Side-chain swaps in a minibinder against an Actinomycetes hemerythrin domain protein

A methionine at the end of a helix marked one edge of the site studied on the target, a hemerythrin domain protein from Actinomycetes. The rest of the site was largely aliphatic, with a few polar residues and arginines.

Target sequence: MTDQDKDVVDILSEDHREVEEMFRELESLGVSDPAVQARGRLLVDQVTIALVRHAVAEEVVVYPAVKERVSEEEAERAKREHAEAEESMKALERLDPEDPSFDQEIRKLMTEIRTHVAEEEGEMFPHMREVMSREELVKLGGQVEAIKAMAPTRPHPSVPNEPGPRLAAGPVAGLFDRLRDLASGRGKEG

The starting binder had 63 residues and three helices: SNEFKPIFAVMFLGFLDDNGIDLDDEEVDEIFQEFLEELSQYGDIDDFQEALKIFKDFLKRKF

This is the structural model for those sequences.
Amino acid sequence: MTDQDKDVVDILSEDHREVEEMFRELESLGVSDPAVQARGRLLVDQVTIALVRHAVAEEVVVYPAVKERVSEEEAERAKREHAEAEESMKALERLDPEDPSFDQEIRKLMTEIRTHVAEEEGEMFPHMREVMSREELVKLGGQVEAIKAMAPTRPHPSVPNEPGPRLAAGPVAGLFDRLRDLASGRGKEG
Amino acid sequence: SNEFKPIFAVMFLGFLDDNGIDLDDEEVDEIFQEFLEELSQYGDIDDFQEALKIFKDFLKRKF
Repeated sequence: MTDQDKDVVDILSEDHREVEEMFRELESLGVSDPAVQARGRLLVDQVTIALVRHAVAEEVVVYPAVKERVSEEEAERAKREHAEAEESMKALERLDPEDPSFDQEIRKLMTEIRTHVAEEEGEMFPHMREVMSREELVKLGGQVEAIKAMAPTRPHPSVPNEPGPRLAAGPVAGLFDRLRDLASGRGKEG
Repeated sequence: SNEFKPIFAVMFLGFLDDNGIDLDDEEVDEIFQEFLEELSQYGDIDDFQEALKIFKDFLKRKF
């Protein structure tokens, strides 16, 4: 795809549809059923990685542009919504699939993400298209695509944990903290 | 200039992960700061694709 074909709103909206497909699969699976708990764990891990990759691209590329060109309040609200979802994803990483809280945390995450998506697609994305040219939106799209091309798209095969009751703490929970530290140069004196 | 810094930070972490390069946090920070210093020597680069080329060339030389 060339940078002339898709703008950043199209790219992000496609990601939203892919996440929603994974949510619908989780809902149809009935993760409380012991017979499917291992598959539920795998799907939660996959959707969590997709969500973190998507959220990182938004926080690094999209929300700074929104803050500058559209609305500081919209950008900050969206970041707070990401922080809520991050806490839910952290809780899911620590829970065994047989824990009654596992299904509860999945449903909480789904609610948080669906609300966040509706606000972006209903408010932020239309405002971006009102104030940014197609050329600007395509440039942001290229930046998001570069991030997506280099981020992991699936759990690494070298992860030692079996699909099952719980995975070891993955990099997902600390990815935003590592990015903030690296981008800011924390621990340096200037 | 530094408007691309967070983007390259994400991509640097992804590169290390994709290539199985195991560095501690201090090493990661030092190498990334080395890249930022090299990038600054080109002046004010406002074209992401140009900066991306510099980034990729840096990774190839460093690793």

All structures and outcomes described here were computed rather than measured, so even the most reasonable effect on binding remains a prediction.

In the starting model, binder helix 1 supplied most of the interface. Its P6, I7 and V10 lay against a surface that included target V56, V60, V61 and I147, while A9 and L13 met target L182. Binder M11 touched the methionine, target M150, and F48 reached from helix 3 to target Q143 and A146. Each variant was made from the best design so far, called the template, and compared with it.

The F48L swap in helix 3 was disfavored by the calculation. The phenylalanine had rested on target Q143 and A146, whereas the leucine variant could not be placed reliably on the target. Leucine is also hydrophobic, but may have lacked the reach and broad face needed to cover this patch.

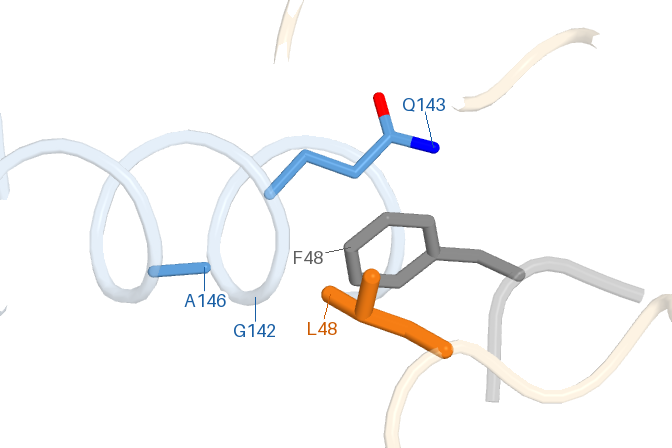
Binder F48L is shown with the old side chain in gray, the new one in orange, and target G142, Q143 and A146 in blue. Throughout, dashed lines are the polar contacts of just the one model drawn; the description keeps to bonds found in a majority of the models.

M11E, in helix 1, was predicted to diminish binding greatly. The binder methionine had lain against target A146 and M150, and with glutamate no dependable binding mode emerged. A likely reason was the cost of stripping water from a carboxylate against nonpolar side chains that could not compensate its charge.

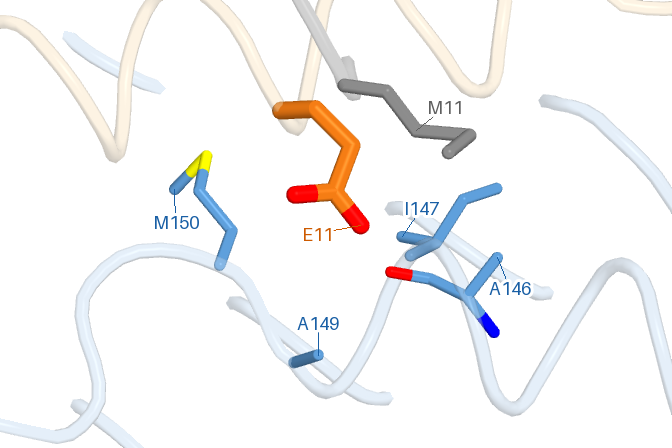
Binder M11E is shown with target A146, I147, A149 and M150.

Combining M11F with F48Y was strongly disfavored. Both original residues had touched target A146, and the variant's position on the target was uncertain. An added ring and hydroxyl might have crowded this shared patch, although the effects of the two swaps could not be separated.

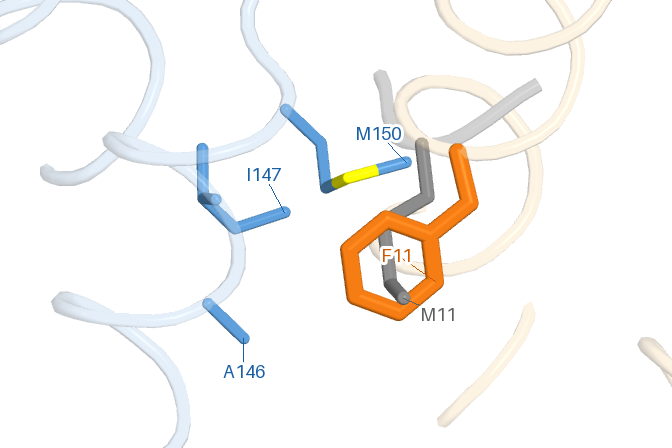
Binder M11F is shown with target A146, I147 and M150.

F15M, further along helix 1, left predicted binding essentially unchanged. The phenylalanine had only grazed target M150, whereas the flexible methionine settled against it, and binder M11 gained a contact with target I147. This closer fit brought no clear advantage, and the swap was not kept.

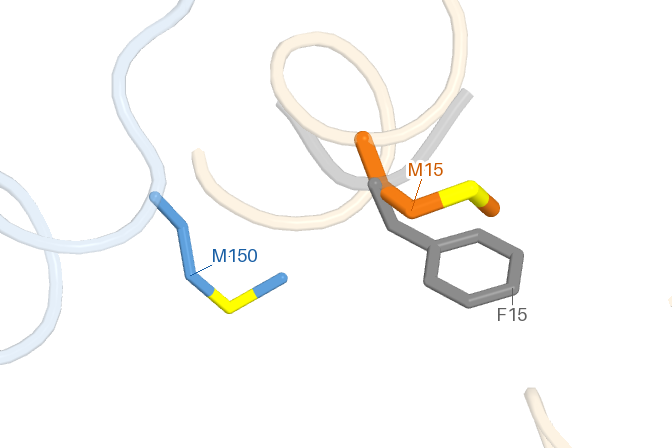
Binder F15M is shown beside target M150.

With M11R and D17L together, predicted binding fell sharply. Binder M11 had contacted target A146 and M150, and binder D17 had formed a hydrogen bond to target H156, but the variant gave no trustworthy complex. A charge at position 11 was the probable difficulty, by analogy with M11E, though leucine at 17 also removed a hydrogen-bonding group.

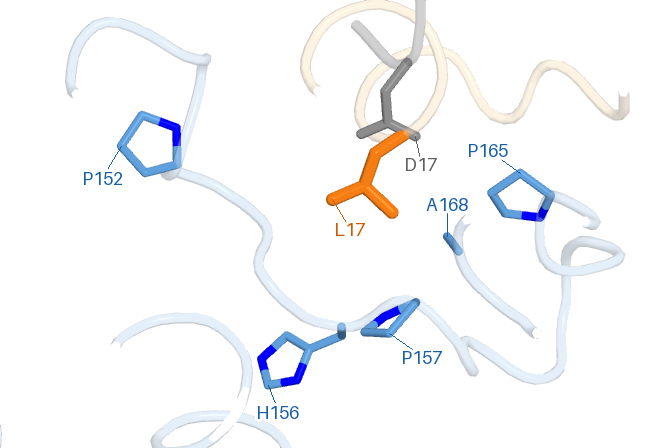
Binder D17L is shown with target P152, H156, P157, P165 and A168.

The variant carrying K5Q, M11L and D17L was neither favored nor disfavored, so the starting design remained the template. The binder shifted, and L11 lay against target I147 and M150 instead of A146 and M150. The hydrogen bonds from binder K5 to the target A183 backbone and from binder D17 to target H156 were lost, with Q5 just brushing target A183 and L17 target L175. In this combination, position 11 accepted another aliphatic residue. The tolerance of D17L also pointed toward arginine as the problem in the preceding variant.

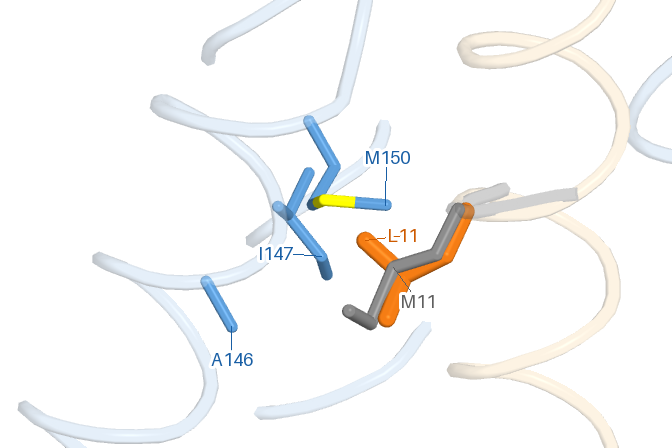
Binder M11L is shown with target A146, I147 and M150.

K5E, near the start of helix 1, was predicted to boost binding, and this variant became the template. The lysine's packing and backbone hydrogen bond at target A183 gave way to a glancing contact between glutamate and target L182. As the binder moved, M11 gained target I147, P6 lost target V60, and V28 and F32 lost target L182. These contacts did not readily explain the gain, although a negative charge may have better suited a target helix bearing R178 and R186.

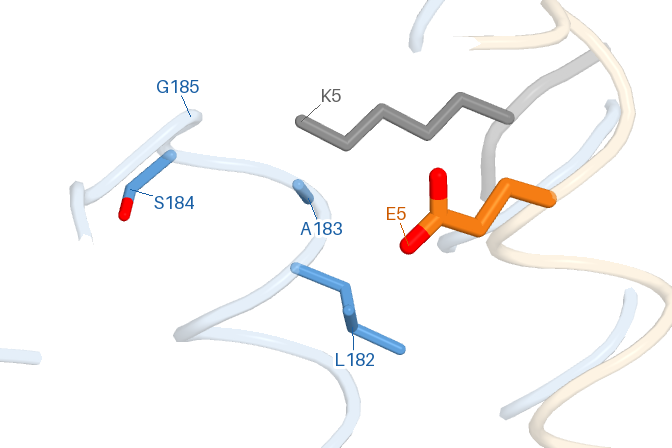
Binder K5E is shown with target L182, A183, S184 and G185.

I7L, D22F and F48I, introduced together, were heavily disfavored by the calculation. Binder I7 had nestled among target V60, V61, Q143 and I147, and F48 had covered target Q143 and A146, while the binder loop residue D22 had no lasting contact. The variant could not be positioned with confidence. Altered shape at two packing positions was a plausible cause, but no swap was tested alone.

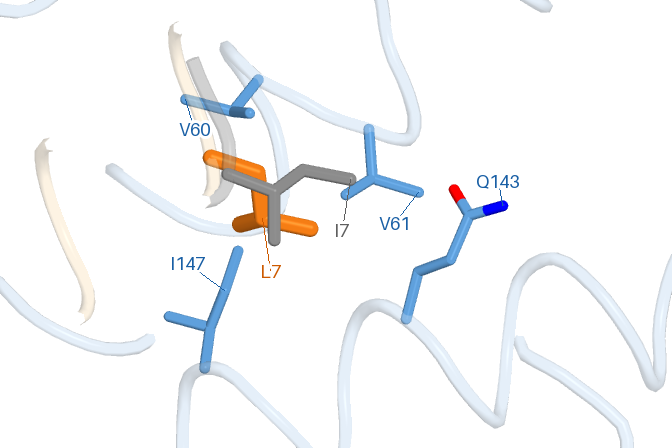
Binder I7L is shown with target V60, V61, Q143 and I147, with the variant laid onto the earlier design's pose.

The set L13W, D17L and F48L was predicted to diminish binding substantially. In the template, binder L13 had leaned on target R178, D17 had skimmed target H156, and F48 had met target Q143 and A146. No reliable arrangement was found for the variant. F48L had already been disfavored alone, and the bulky tryptophan may have added to that penalty.

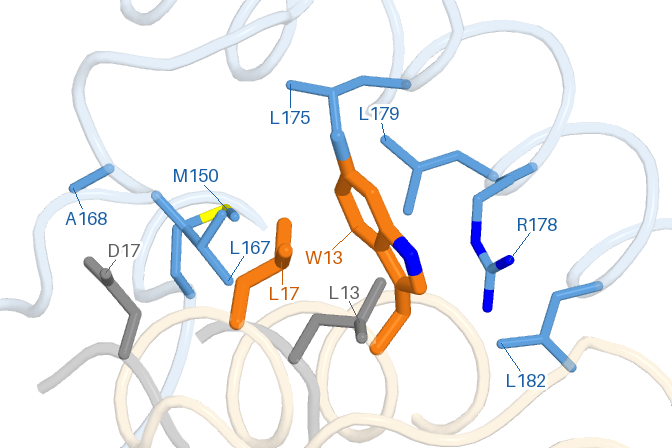
Binder L13W and D17L are shown with target residues including M150, L175, R178, L179 and L182.

For V10Y, the calculation predicted a large loss of binding. The valine had sat between target V56 and L179 in the middle of the interface, and the tyrosine variant had no well-defined placement. A space suited to a small branched side chain probably could not hold a phenol ring.

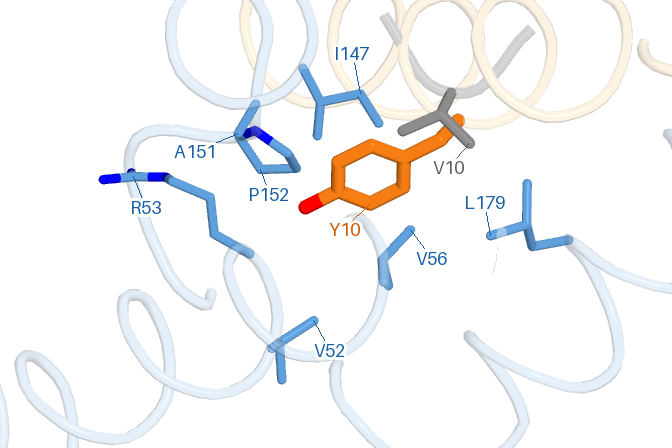
Binder V10Y is shown with target residues including V52, R53, V56, I147 and L179.

The pair D18N and E37D was favored by the calculation, and both swaps were carried forward. Binder D18 had made only faint contact with target M150 and P152, whereas N18, in a shifted complex, formed a hydrogen bond to the backbone of target M150. Unlike a carboxylate, an amide can donate a hydrogen bond to a backbone carbonyl. Position 37 in helix 2 made no persistent contact before or after, so D18N was the likelier contributor, although it was not isolated.

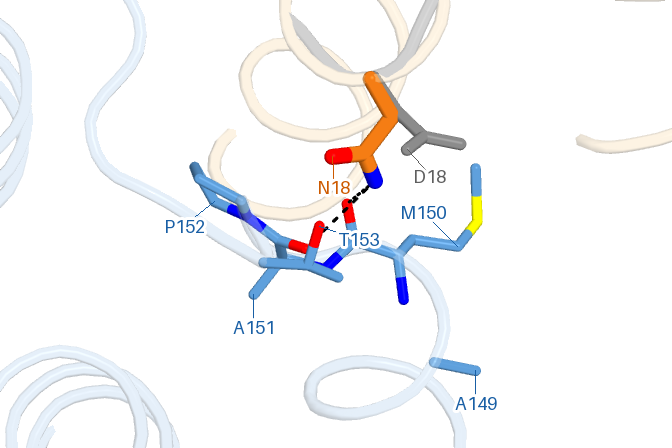
Binder D18N is shown with target A149 through T153, with the old binder laid onto the new pose.

D25E with L52E made no appreciable difference to predicted binding and was not retained. In helix 2, D25 had touched target E162 and formed a hydrogen bond to its backbone. E25 lay against target P163 instead, but stayed near the like charge of target E162. In helix 3, both leucine and glutamate at 52 scarcely reached target A146, which may explain why a charge was tolerated there.

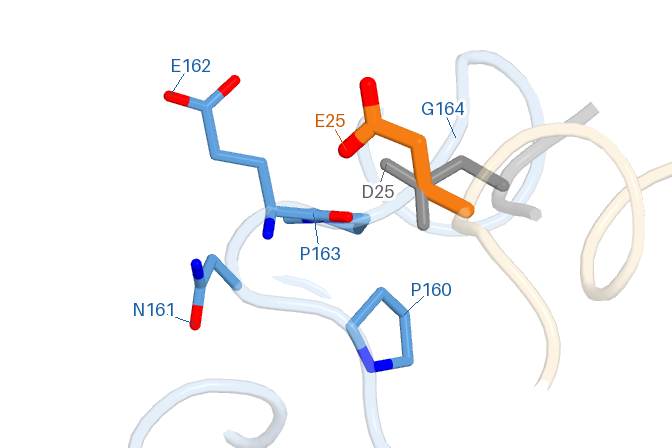
Binder D25E is shown with target P160 through G164.

Together, L13G, D24S and K62R were predicted to boost binding, and all three entered the template. Binder L13 had by then rested on target F176, whereas glycine only lightly touched target L179 and L182. The binder moved again, bringing its E5 against target R186 and its D17 against target L175. Neither loop position 24 nor helix 3 position 62 held a consistent target contact before or after. Removing the leucine side chain may have let helix 1 seat differently, but the gain could be assigned only to the group.

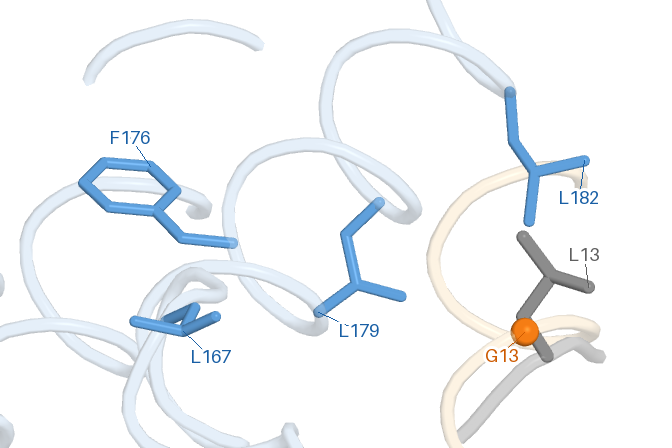
Binder L13G is shown with target L167, F176, L179 and L182.

F58W, in helix 3, was favored and was kept in the template. Neither ring made steady contact with the target, so the interface offered no explanation. An effect on the binder's own packing was possible.

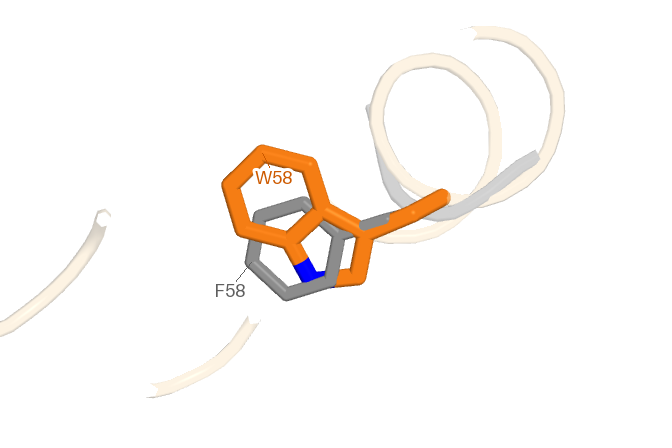
Binder F58W is shown with no target residue close enough to be drawn.

After the Q33D swap in helix 2, predicted binding stayed about level, and the template was unchanged. The glutamine had lacked a regular partner, whereas aspartate formed a salt bridge with target R186. Surface ion pairs compete with water, which may be why this one added little.

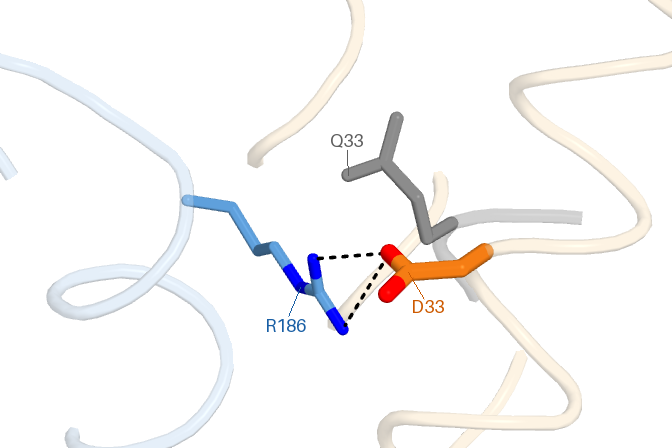
Binder Q33D is shown with target R186.

D29H, also in helix 2, was about neutral in the calculation and was not adopted. It exchanged a salt bridge with target R186 for a marginal contact with target L182. Taken with Q33D, this suggested that the prediction depended little on any one ion pair between helix 2 and that arginine.

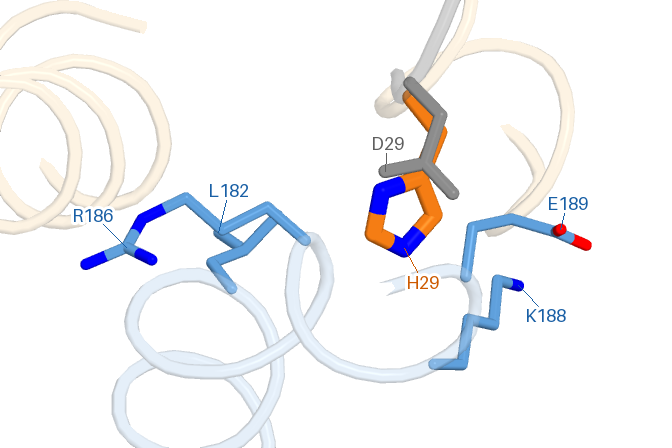
Binder D29H is shown with target L182, R186, K188 and E189.

The best design overall carried K5E, L13G, D18N, D24S, E37D, F58W and K62R. The calculation favored it strongly over the start, and its interface was modelled with confidence.

Final sequence: SNEFEPIFAVMFGGFLDNNGIDLSDEEVDEIFQEFLDELSQYGDIDDFQEALKIFKDWLKRRF

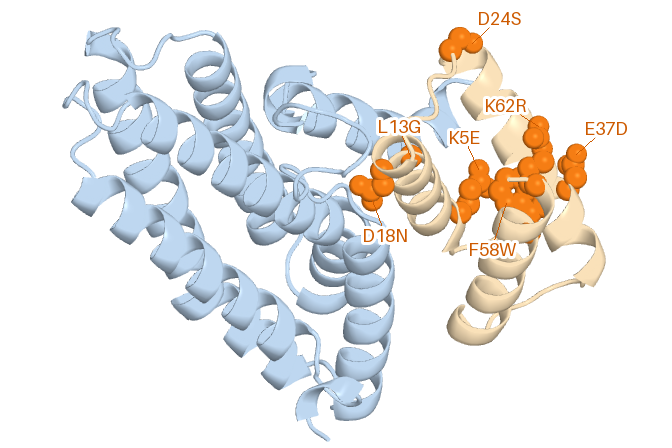
The whole final complex is shown with the target in pale blue, the binder in pale orange, and side chains that differ from the start as orange spheres.

Overall, the predictions favored a closely fitted hydrophobic face on binder helix 1. It placed isoleucine at 7 against target V60, V61, Q143 and I147, a compact valine at 10 against target V56 and A183, and methionine at 11, or possibly leucine, against target I147 and M150. Binder P6, A9 and F15 extended this face, and phenylalanine was preferred at 48 over target Q143 and A146. Around this core, the favored designs had glutamate at 5, which ultimately paired with target R186, and asparagine at 18, which bonded to the backbone of target M150, A151 and T153. Glycine at 13, like that asparagine, was supported only in combination, and tryptophan at 58 helped without an evident contact. Binder D17 and D29 formed salt bridges with target R178 and R186, respectively, though each was replaced in one variant without a net cost. The predictions argued against charge at 11, a bulky ring at 10 and a smaller aliphatic residue at 48, and gave no reward for one more salt bridge from helix 2 to target R186.